Scientist: We have a 78-residue minibinder against the head decoration protein of a Planctomycetales bacterium.

The target's sequence is: MTNISQTAANVALGASTTPTKIVQVGEAVTQGMPLYFATDGKWYQCDANDGVEKALVGAIALSPAATDGYALVALPATSPGRSLVNLGATLAKGEVYAISATKGAIAPIGDLSSTQFISVLGIATTTALLDFQVSISNTDKA

The starting design is: SLEDEMALFKENLKIKDKLTFQRKMVKLGQRVRKRSAKEREEFVEFLEEYLKTNDEDLDADQKEVIEQMIEMIKAAKN

Backbone model:
Amino acid sequence: MTNISQTAANVALGASTTPTKIVQVGEAVTQGMPLYFATDGKWYQCDANDGVEKALVGAIALSPAATDGYALVALPATSPGRSLVNLGATLAKGEVYAISATKGAIAPIGDLSSTQFISVLGIATTTALLDFQVSISNTDKA
Amino acid sequence: SLEDEMALFKENLKIKDKLTFQRKMVKLGQRVRKRSAKEREEFVEFLEEYLKTNDEDLDADQKEVIEQMIEMIKAAKN
Repeated sequence: MTNISQTAANVALGASTTPTKIVQVGEAVTQGMPLYFATDGKWYQCDANDGVEKALVGAIALSPAATDGYALVALPATSPGRSLVNLGATLAKGEVYAISATKGAIAPIGDLSSTQFISVLGIATTTALLDFQVSISNTDKA
Repeated sequence: SLEDEMALFKENLKIKDKLTFQRKMVKLGQRVRKRSAKEREEFVEFLEEYLKTNDEDLDADQKEVIEQMIEMIKAAKN
């Protein structure tokens, strides 16, 4: 019971500065899903339990898309407060959120097992908004 | 004909909410991608001309979305 409960219809931009892009997806996506960029030039749902490539989050879906269709996505920023996203979920302010071992899902970092890649999505700045800044740790066991 | 799609494009440009605007334009681009190759090319030409002739009336977000629509429609096969 670790994944955040997202309501796709509530997914939204949190700031006018949030960078966005229209990208092609290689599989169906819904609003609020974290996505990684694959070598075929298409975006896919993240999964922290299916190899490091699928943990390297690079976007959050802002619109739905079918396989091979196009979705609007939010992109991470390198500066705090530049990319704010409402994930369609109630967050714990100050909590760090990461890519889940459940495909397409997001969980608080403390709920991940020690055997997963730790792929950080960002920190909740309010109960509604994620500050989308990514980092990945290759620490799935020392 | 593409009259409906061109009218939708112009209606969408009136939308003030950025996310609503972007979502509607992505949806429109997807609709055009399903049209014939000749129709897709015609719509791309319409968008390119619109950018050229309306440069002063379009803001940066609008131009960026229109440019991305052109690219997504051009990427459609046959």

How does it sit?

Colleague: Every structure and outcome here is a computational prediction, not a measurement. The binder docks through two helices. On helix 2, K18 touches target L13 and hydrogen-bonds to the backbone of target S16, while L19 rests against target A12, L13 and L62. Q22 bonds to target T20 and touches target L72, and R23 bonds to the target's backbone at loop residues V11 and L62. Further along, V26 meets target I22, Q30 lies against target G69 and Y70, bonding to the latter's backbone, and R33 leans on that tyrosine. On helix 4, Q68 touches target I22 and bonds to its backbone, and M72 meets target Y70.

Scientist: In the first round, is predicted binding worse or better with R23Q/V26S/Q68Y/M72V?

Colleague: Far worse, and no reliable pose emerges. Glutamine may be too short for R23's backbone bonds, and serine offers target I22 less nonpolar surface, but the four mutations can't be separated.

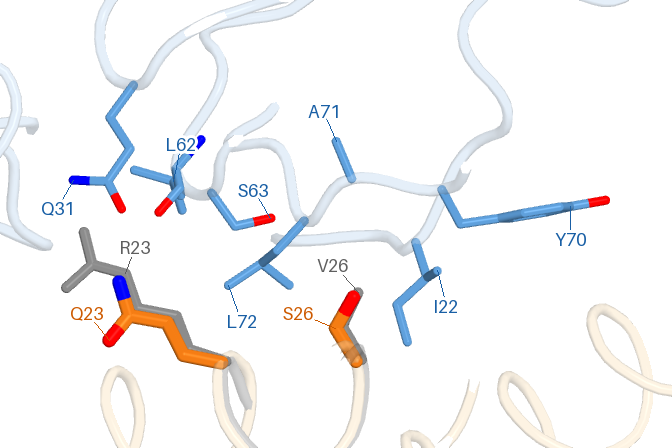
R23Q/V26S overlaid on the earlier pose, with old side chains gray, new ones orange, and target residues, including I22 and L62, blue. The close-ups each come from a single predicted structure, whose polar contacts are dashed; the text counts only contacts that most of the models share.

Scientist: What's Q22E/E64K/Q68E/M72A predicted to do to binding?

Colleague: Likely diminish it greatly. E22 and E68 keep the glutamines' hydrogen bonds, E68 also reaches target K21, K64 bonds to the backbone of target T20, and A72 still touches target Y70. These contacts don't explain the loss.

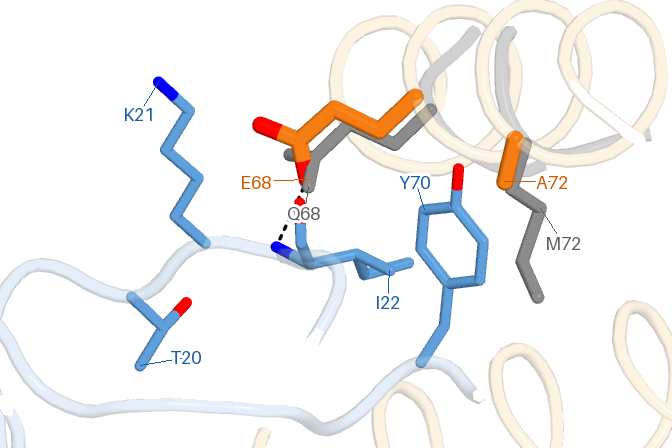
Q68E/M72A with target T20, K21, I22 and Y70.

Scientist: Is L19V/V26T/R33I/Q68M a predicted upgrade or downgrade?

Colleague: A large downgrade, with no trustworthy placement. Valine shortens the side chain facing target A12, L13 and L62, and methionine lacks the amide that suits the backbone of target I22. Either might contribute.

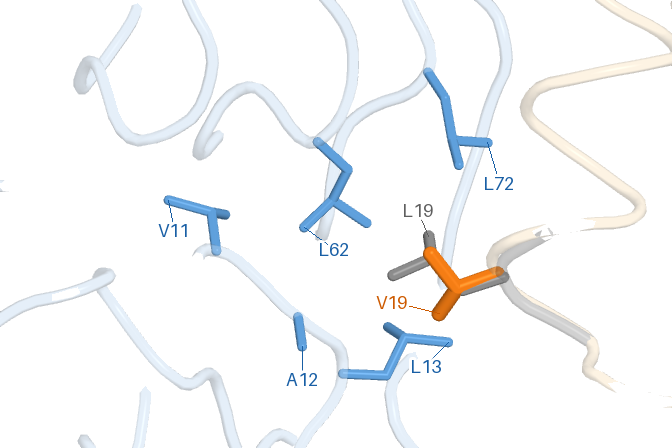
L19V overlaid on the earlier pose, near target A12, L13 and L62.

Scientist: Is modelled binding worse or better with K18E/R23I/R33I/M72F?

Colleague: Much worse, and the docking is uncertain. Three positive side chains leave helix 2 together. K18 and R23 both bond to the target's backbone, so losing those donors is a plausible cause.

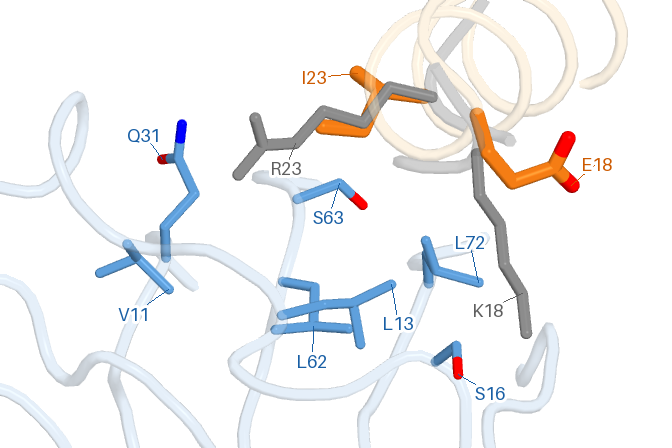
K18E/R23I with target V11, L13, S16 and L62.

Scientist: What's R23M/Q68E likely to do?

Colleague: It's expected to weaken binding sharply. M23 touches target S63 but cannot donate arginine's hydrogen bonds to target V11 and L62. E68 touches target I22 without the backbone bond, and K18 loses its bond to target S16. The added packing apparently can't compensate.

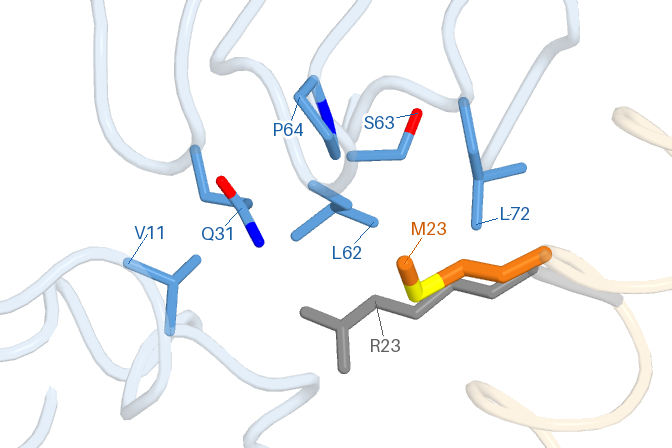
R23M with target V11, L62 and S63.

Scientist: Should we expect an upgrade or a downgrade from L19F/Q22L/R23F/V26I?

Colleague: A steep downgrade. F19 trades target L62 for L72, F23 lies against target S63 and P64, and I26 adds target Y70 and A71. But the hydrogen bonds from binder positions 22 and 23 vanish, as does Q30's packing. Nonpolar bulk seems a poor substitute for them.

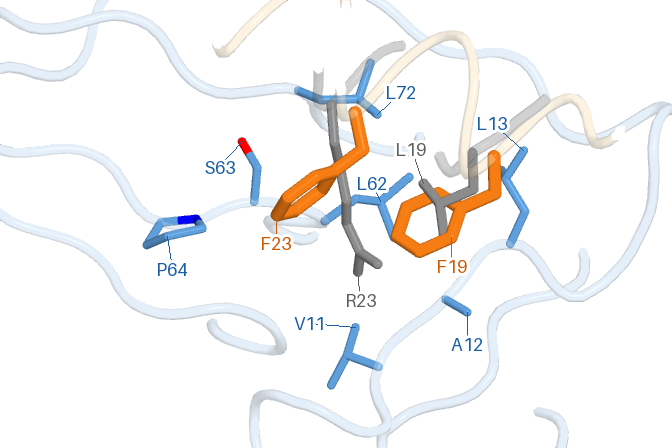
L19F/R23F with target A12, L13, S63, P64 and L72.

Scientist: Is binding predicted to be worse or better with R23K/A75L?

Colleague: Far worse. L75, like the alanine, only grazes target Y70. K23 keeps the charge but leaves the backbone of target V11 and L62, bonding to target Q31 instead. That suggests charge alone is insufficient: arginine's broad guanidinium group can bridge two backbone carbonyls more readily than lysine's single amine.

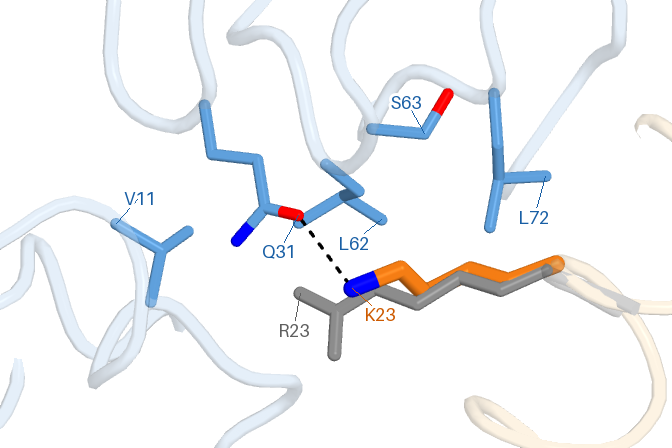
R23K with target V11, Q31, L62 and S63.

Scientist: We're still on the starting sequence. What's Q22K/Q68E expected to do to binding?

Colleague: Likely enhance it, so this becomes the working design. K22 retains the bond to target T20 and the contact with target L72. E68 keeps both interactions with target I22 and adds contact with target K21, whose positive charge may suit a glutamate. This round isolates neither mutation.

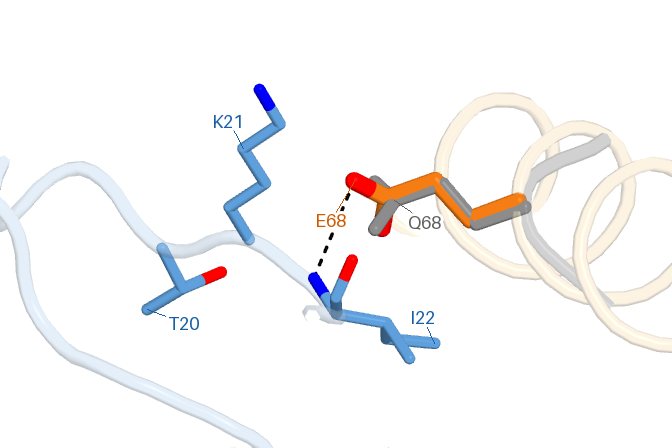
Q68E with target T20, K21 and I22.

Scientist: On that background, is K18W/R23H/V26L/M72T a predicted upgrade or downgrade?

Colleague: A severe downgrade, without a dependable pose. Histidine probably can't span target V11 and L62 as R23 does, and leucine might crowd V26's place against target I22 and L72.

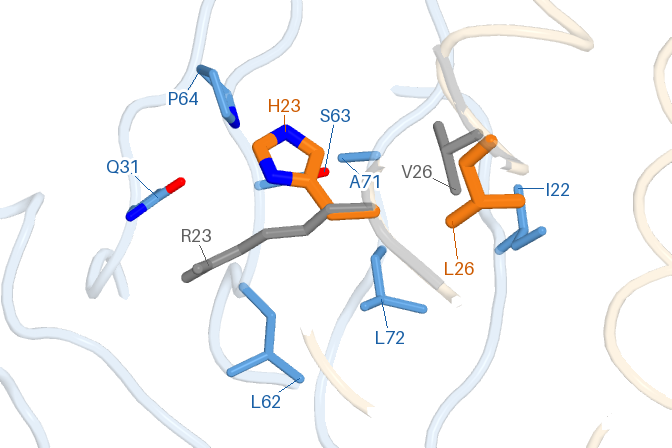
R23H/V26L overlaid on the earlier pose, near target I22, L62 and L72.

Scientist: Is computed binding worse or better with L19Q/R33I?

Colleague: Much worse. Q19 still touches target A12 and L13, even bonding to the latter's backbone, but loses target L62. I33 stays on target Y70. A polar amide may fit that nonpolar patch badly, though losing R33 could matter too.

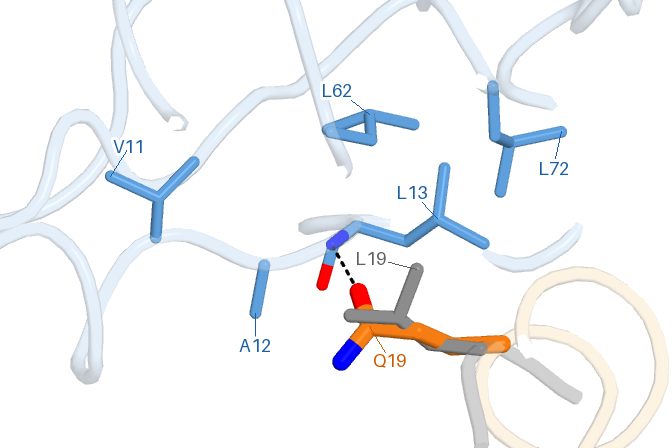
L19Q with target A12, L13 and L62.

Scientist: What's the likely effect of K18S/K22F/R23V/E68W?

Colleague: Binding is predicted to be much weaker, with no convincing placement. All four original residues make hydrogen bonds to the target, and the replacements are presumably too short, too bulky or too nonpolar to reproduce them.

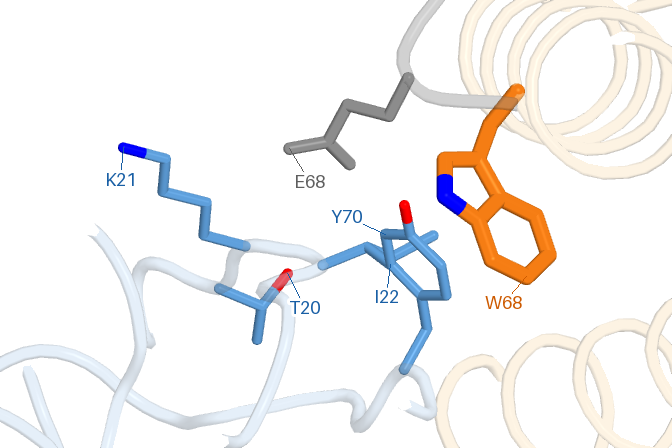
E68W with target T20, K21, I22 and Y70.

Scientist: For predicted binding, is L19K/V26T an upgrade or a downgrade?

Colleague: A large downgrade, and the pose is unresolved. Lysine brings a charge toward target A12, L13 and L62, and threonine a hydroxyl toward target I22 and L72. Stripping water from polar groups to bury them there is probably costly.

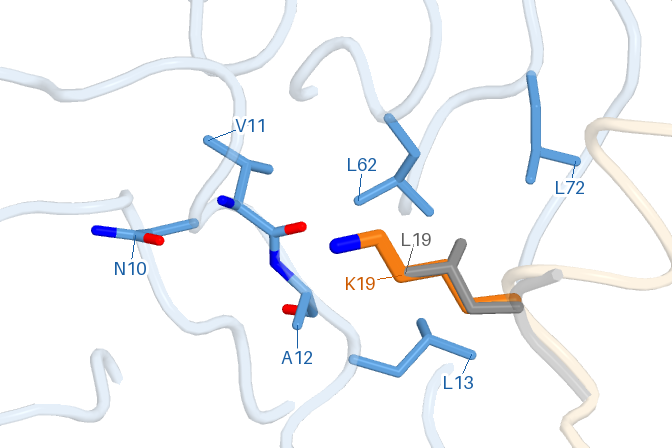
L19K overlaid on the earlier pose, near target A12, L13 and L62.

Scientist: Is modelled binding worse or better with D17S/K18R/Q30N/F46L?

Colleague: Better, and all four join the working design. Q30 was lying against target G69 and Y70; the shorter N30 touches that tyrosine and bonds to its backbone. R33 gains a bond to the backbone of target D68, and V26 reaches target A71. R18 gives up lysine's contacts, while binder positions 17, in a loop, and 46, on helix 3, have no lasting contact before or after. A closer fit along the target's strand may explain the gain, but no single mutation can be credited.

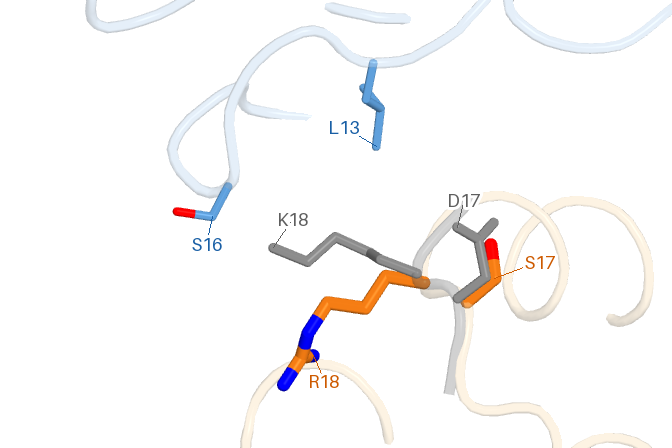
D17S/K18R with target L13 and S16.

Scientist: From there, what's R23K/N30L predicted to do to binding?

Colleague: Likely reduce it greatly. K23 keeps the backbone bond to target L62 but not V11. L30 touches target Y70 without bonding, and R33 loses its bond to target D68. This again suggests that backbone hydrogen bonds matter.

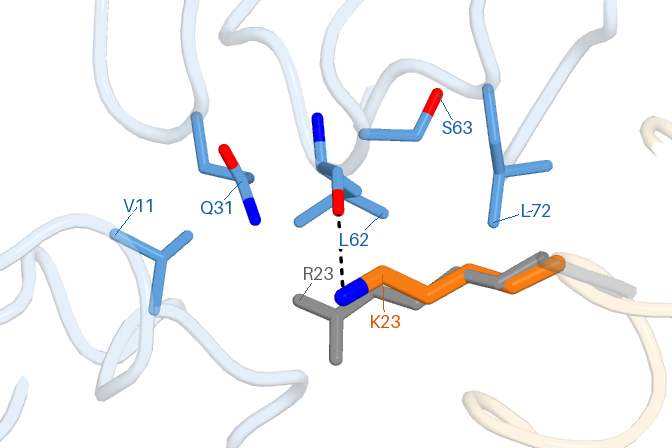
R23K with target V11, L62 and S63.

Scientist: Is V26A/M72L an expected upgrade or downgrade?

Colleague: Neither; a sideways move, so it isn't kept. A26 holds target I22 but loses target A71 and L72. The binder's new L72 stays on target Y70, gains a backbone hydrogen bond there and reaches target I22 and V23, while E68 stops packing against target I22. Gains and losses may cancel.

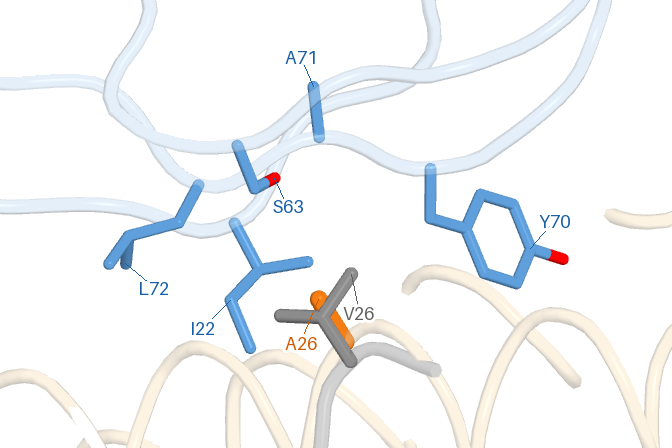
V26A with target I22, A71 and L72.

Scientist: Is predicted binding worse or better with K22Q/E56D/A60D/E64T?

Colleague: Neither; about unchanged, and the working design stands. Q22 meets target T20 and L72 as lysine does, and R18 picks up a bond to target T20. D56, D60 and T64 make no persistent contact. A positive charge at binder position 22 therefore looks dispensable.

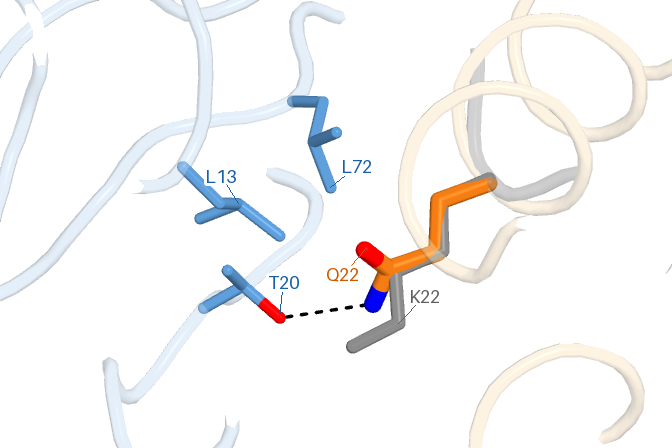
K22Q with target L13, T20 and L72.

Scientist: What's M72L/I73V expected to do to binding?

Colleague: Likely next to nothing, so neither is carried forward. Leucine again adds target I22 and V23 to methionine's contact with target Y70, and E68 again loses its packing against target I22, perhaps an even trade. V73 only brushes target Y70.

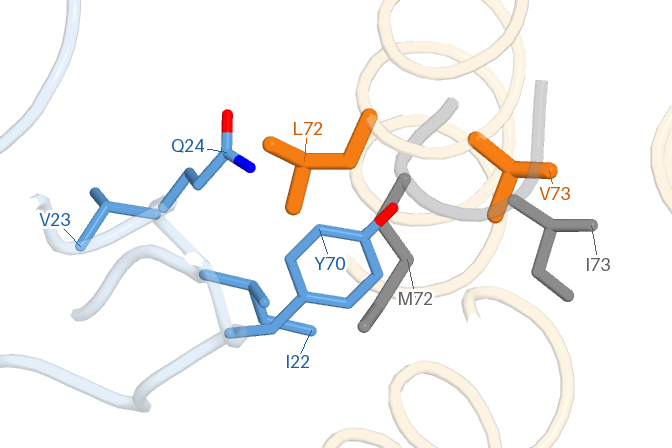
M72L/I73V with target I22, V23 and Y70.

Scientist: Is R23G/R33E/E64D/E68V a predicted upgrade or downgrade?

Colleague: A major downgrade, with no credible docking. It removes the side chains at binder positions 23, 33 and 68 that reach the target's backbone. Glycine may also loosen helix 2, and E33 could repel target D68.

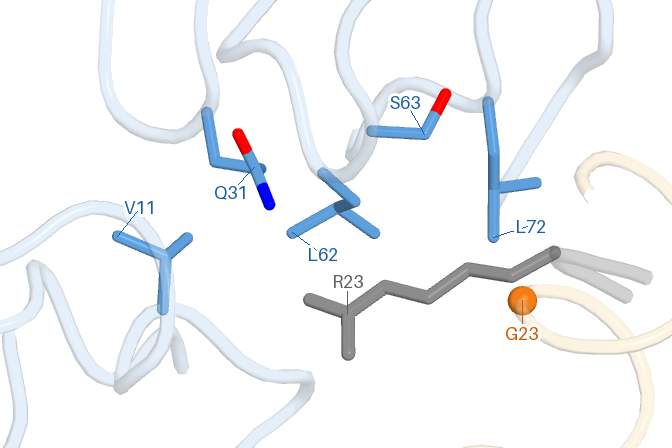
R23G with target V11, Q31 and L62.

Scientist: Is computed binding worse or better with R23L/V26M/M72G/A75Y?

Colleague: Far worse, and the binder can't be placed reliably. Leucine cannot make R23's bonds, and glycine removes the side chain that M72 lays against target Y70. Both are plausible causes, as is the extra bulk at binder positions 26 and 75.

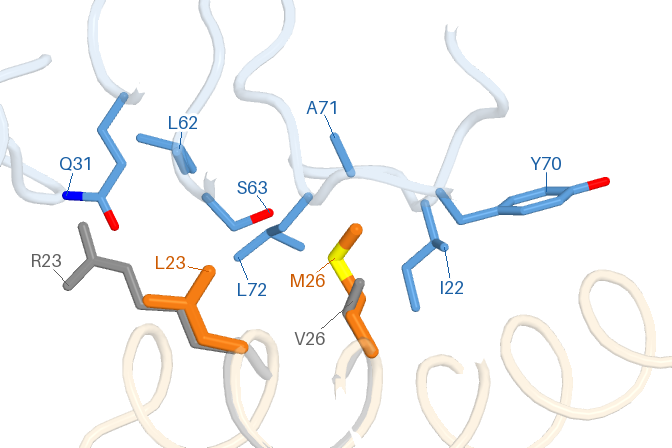
R23L/V26M overlaid on the earlier pose, near target I22, L62 and Y70.

Scientist: Which design comes out best overall?

Colleague: The one carrying D17S/K18R/Q22K/Q30N/F46L/Q68E. It is predicted to bind better than the start, with a confidently modelled interface.

Its sequence is: SLEDEMALFKENLKIKSRLTFKRKMVKLGNRVRKRSAKEREEFVELLEEYLKTNDEDLDADQKEVIEEMIEMIKAAKN

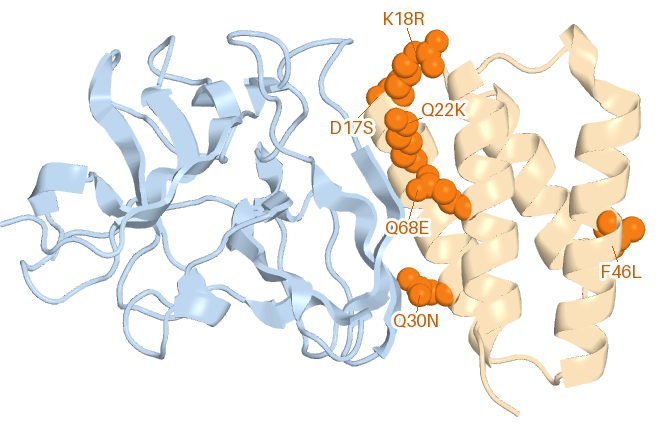
The final complex, with the target pale blue, the binder pale orange, and side chains that differ from the start as orange spheres.

Scientist: So what does this target want from a binder?

Colleague: The predictions favor hydrogen bonds to its exposed backbone, arranged around nonpolar contacts. Binder R23 is the clearest case, bridging target V11 and L62. Every variant replacing it fares far worse, even with lysine, although each carries other mutations too. N30, R33 and E68 add backbone bonds to target Y70, D68 and I22, respectively, and binder position 22 suits a long donor, lysine or glutamine, facing target T20.

For packing, they favor binder L19 against target A12, L13 and L62, a small nonpolar residue at binder position 26 against target I22, and methionine or leucine at binder position 72 against target Y70. Valine serves at 26, and alanine is tolerated alongside M72L. They argue against putting polar groups at 19 or 26, and against trading backbone hydrogen bonds for nonpolar bulk, even when that adds contacts.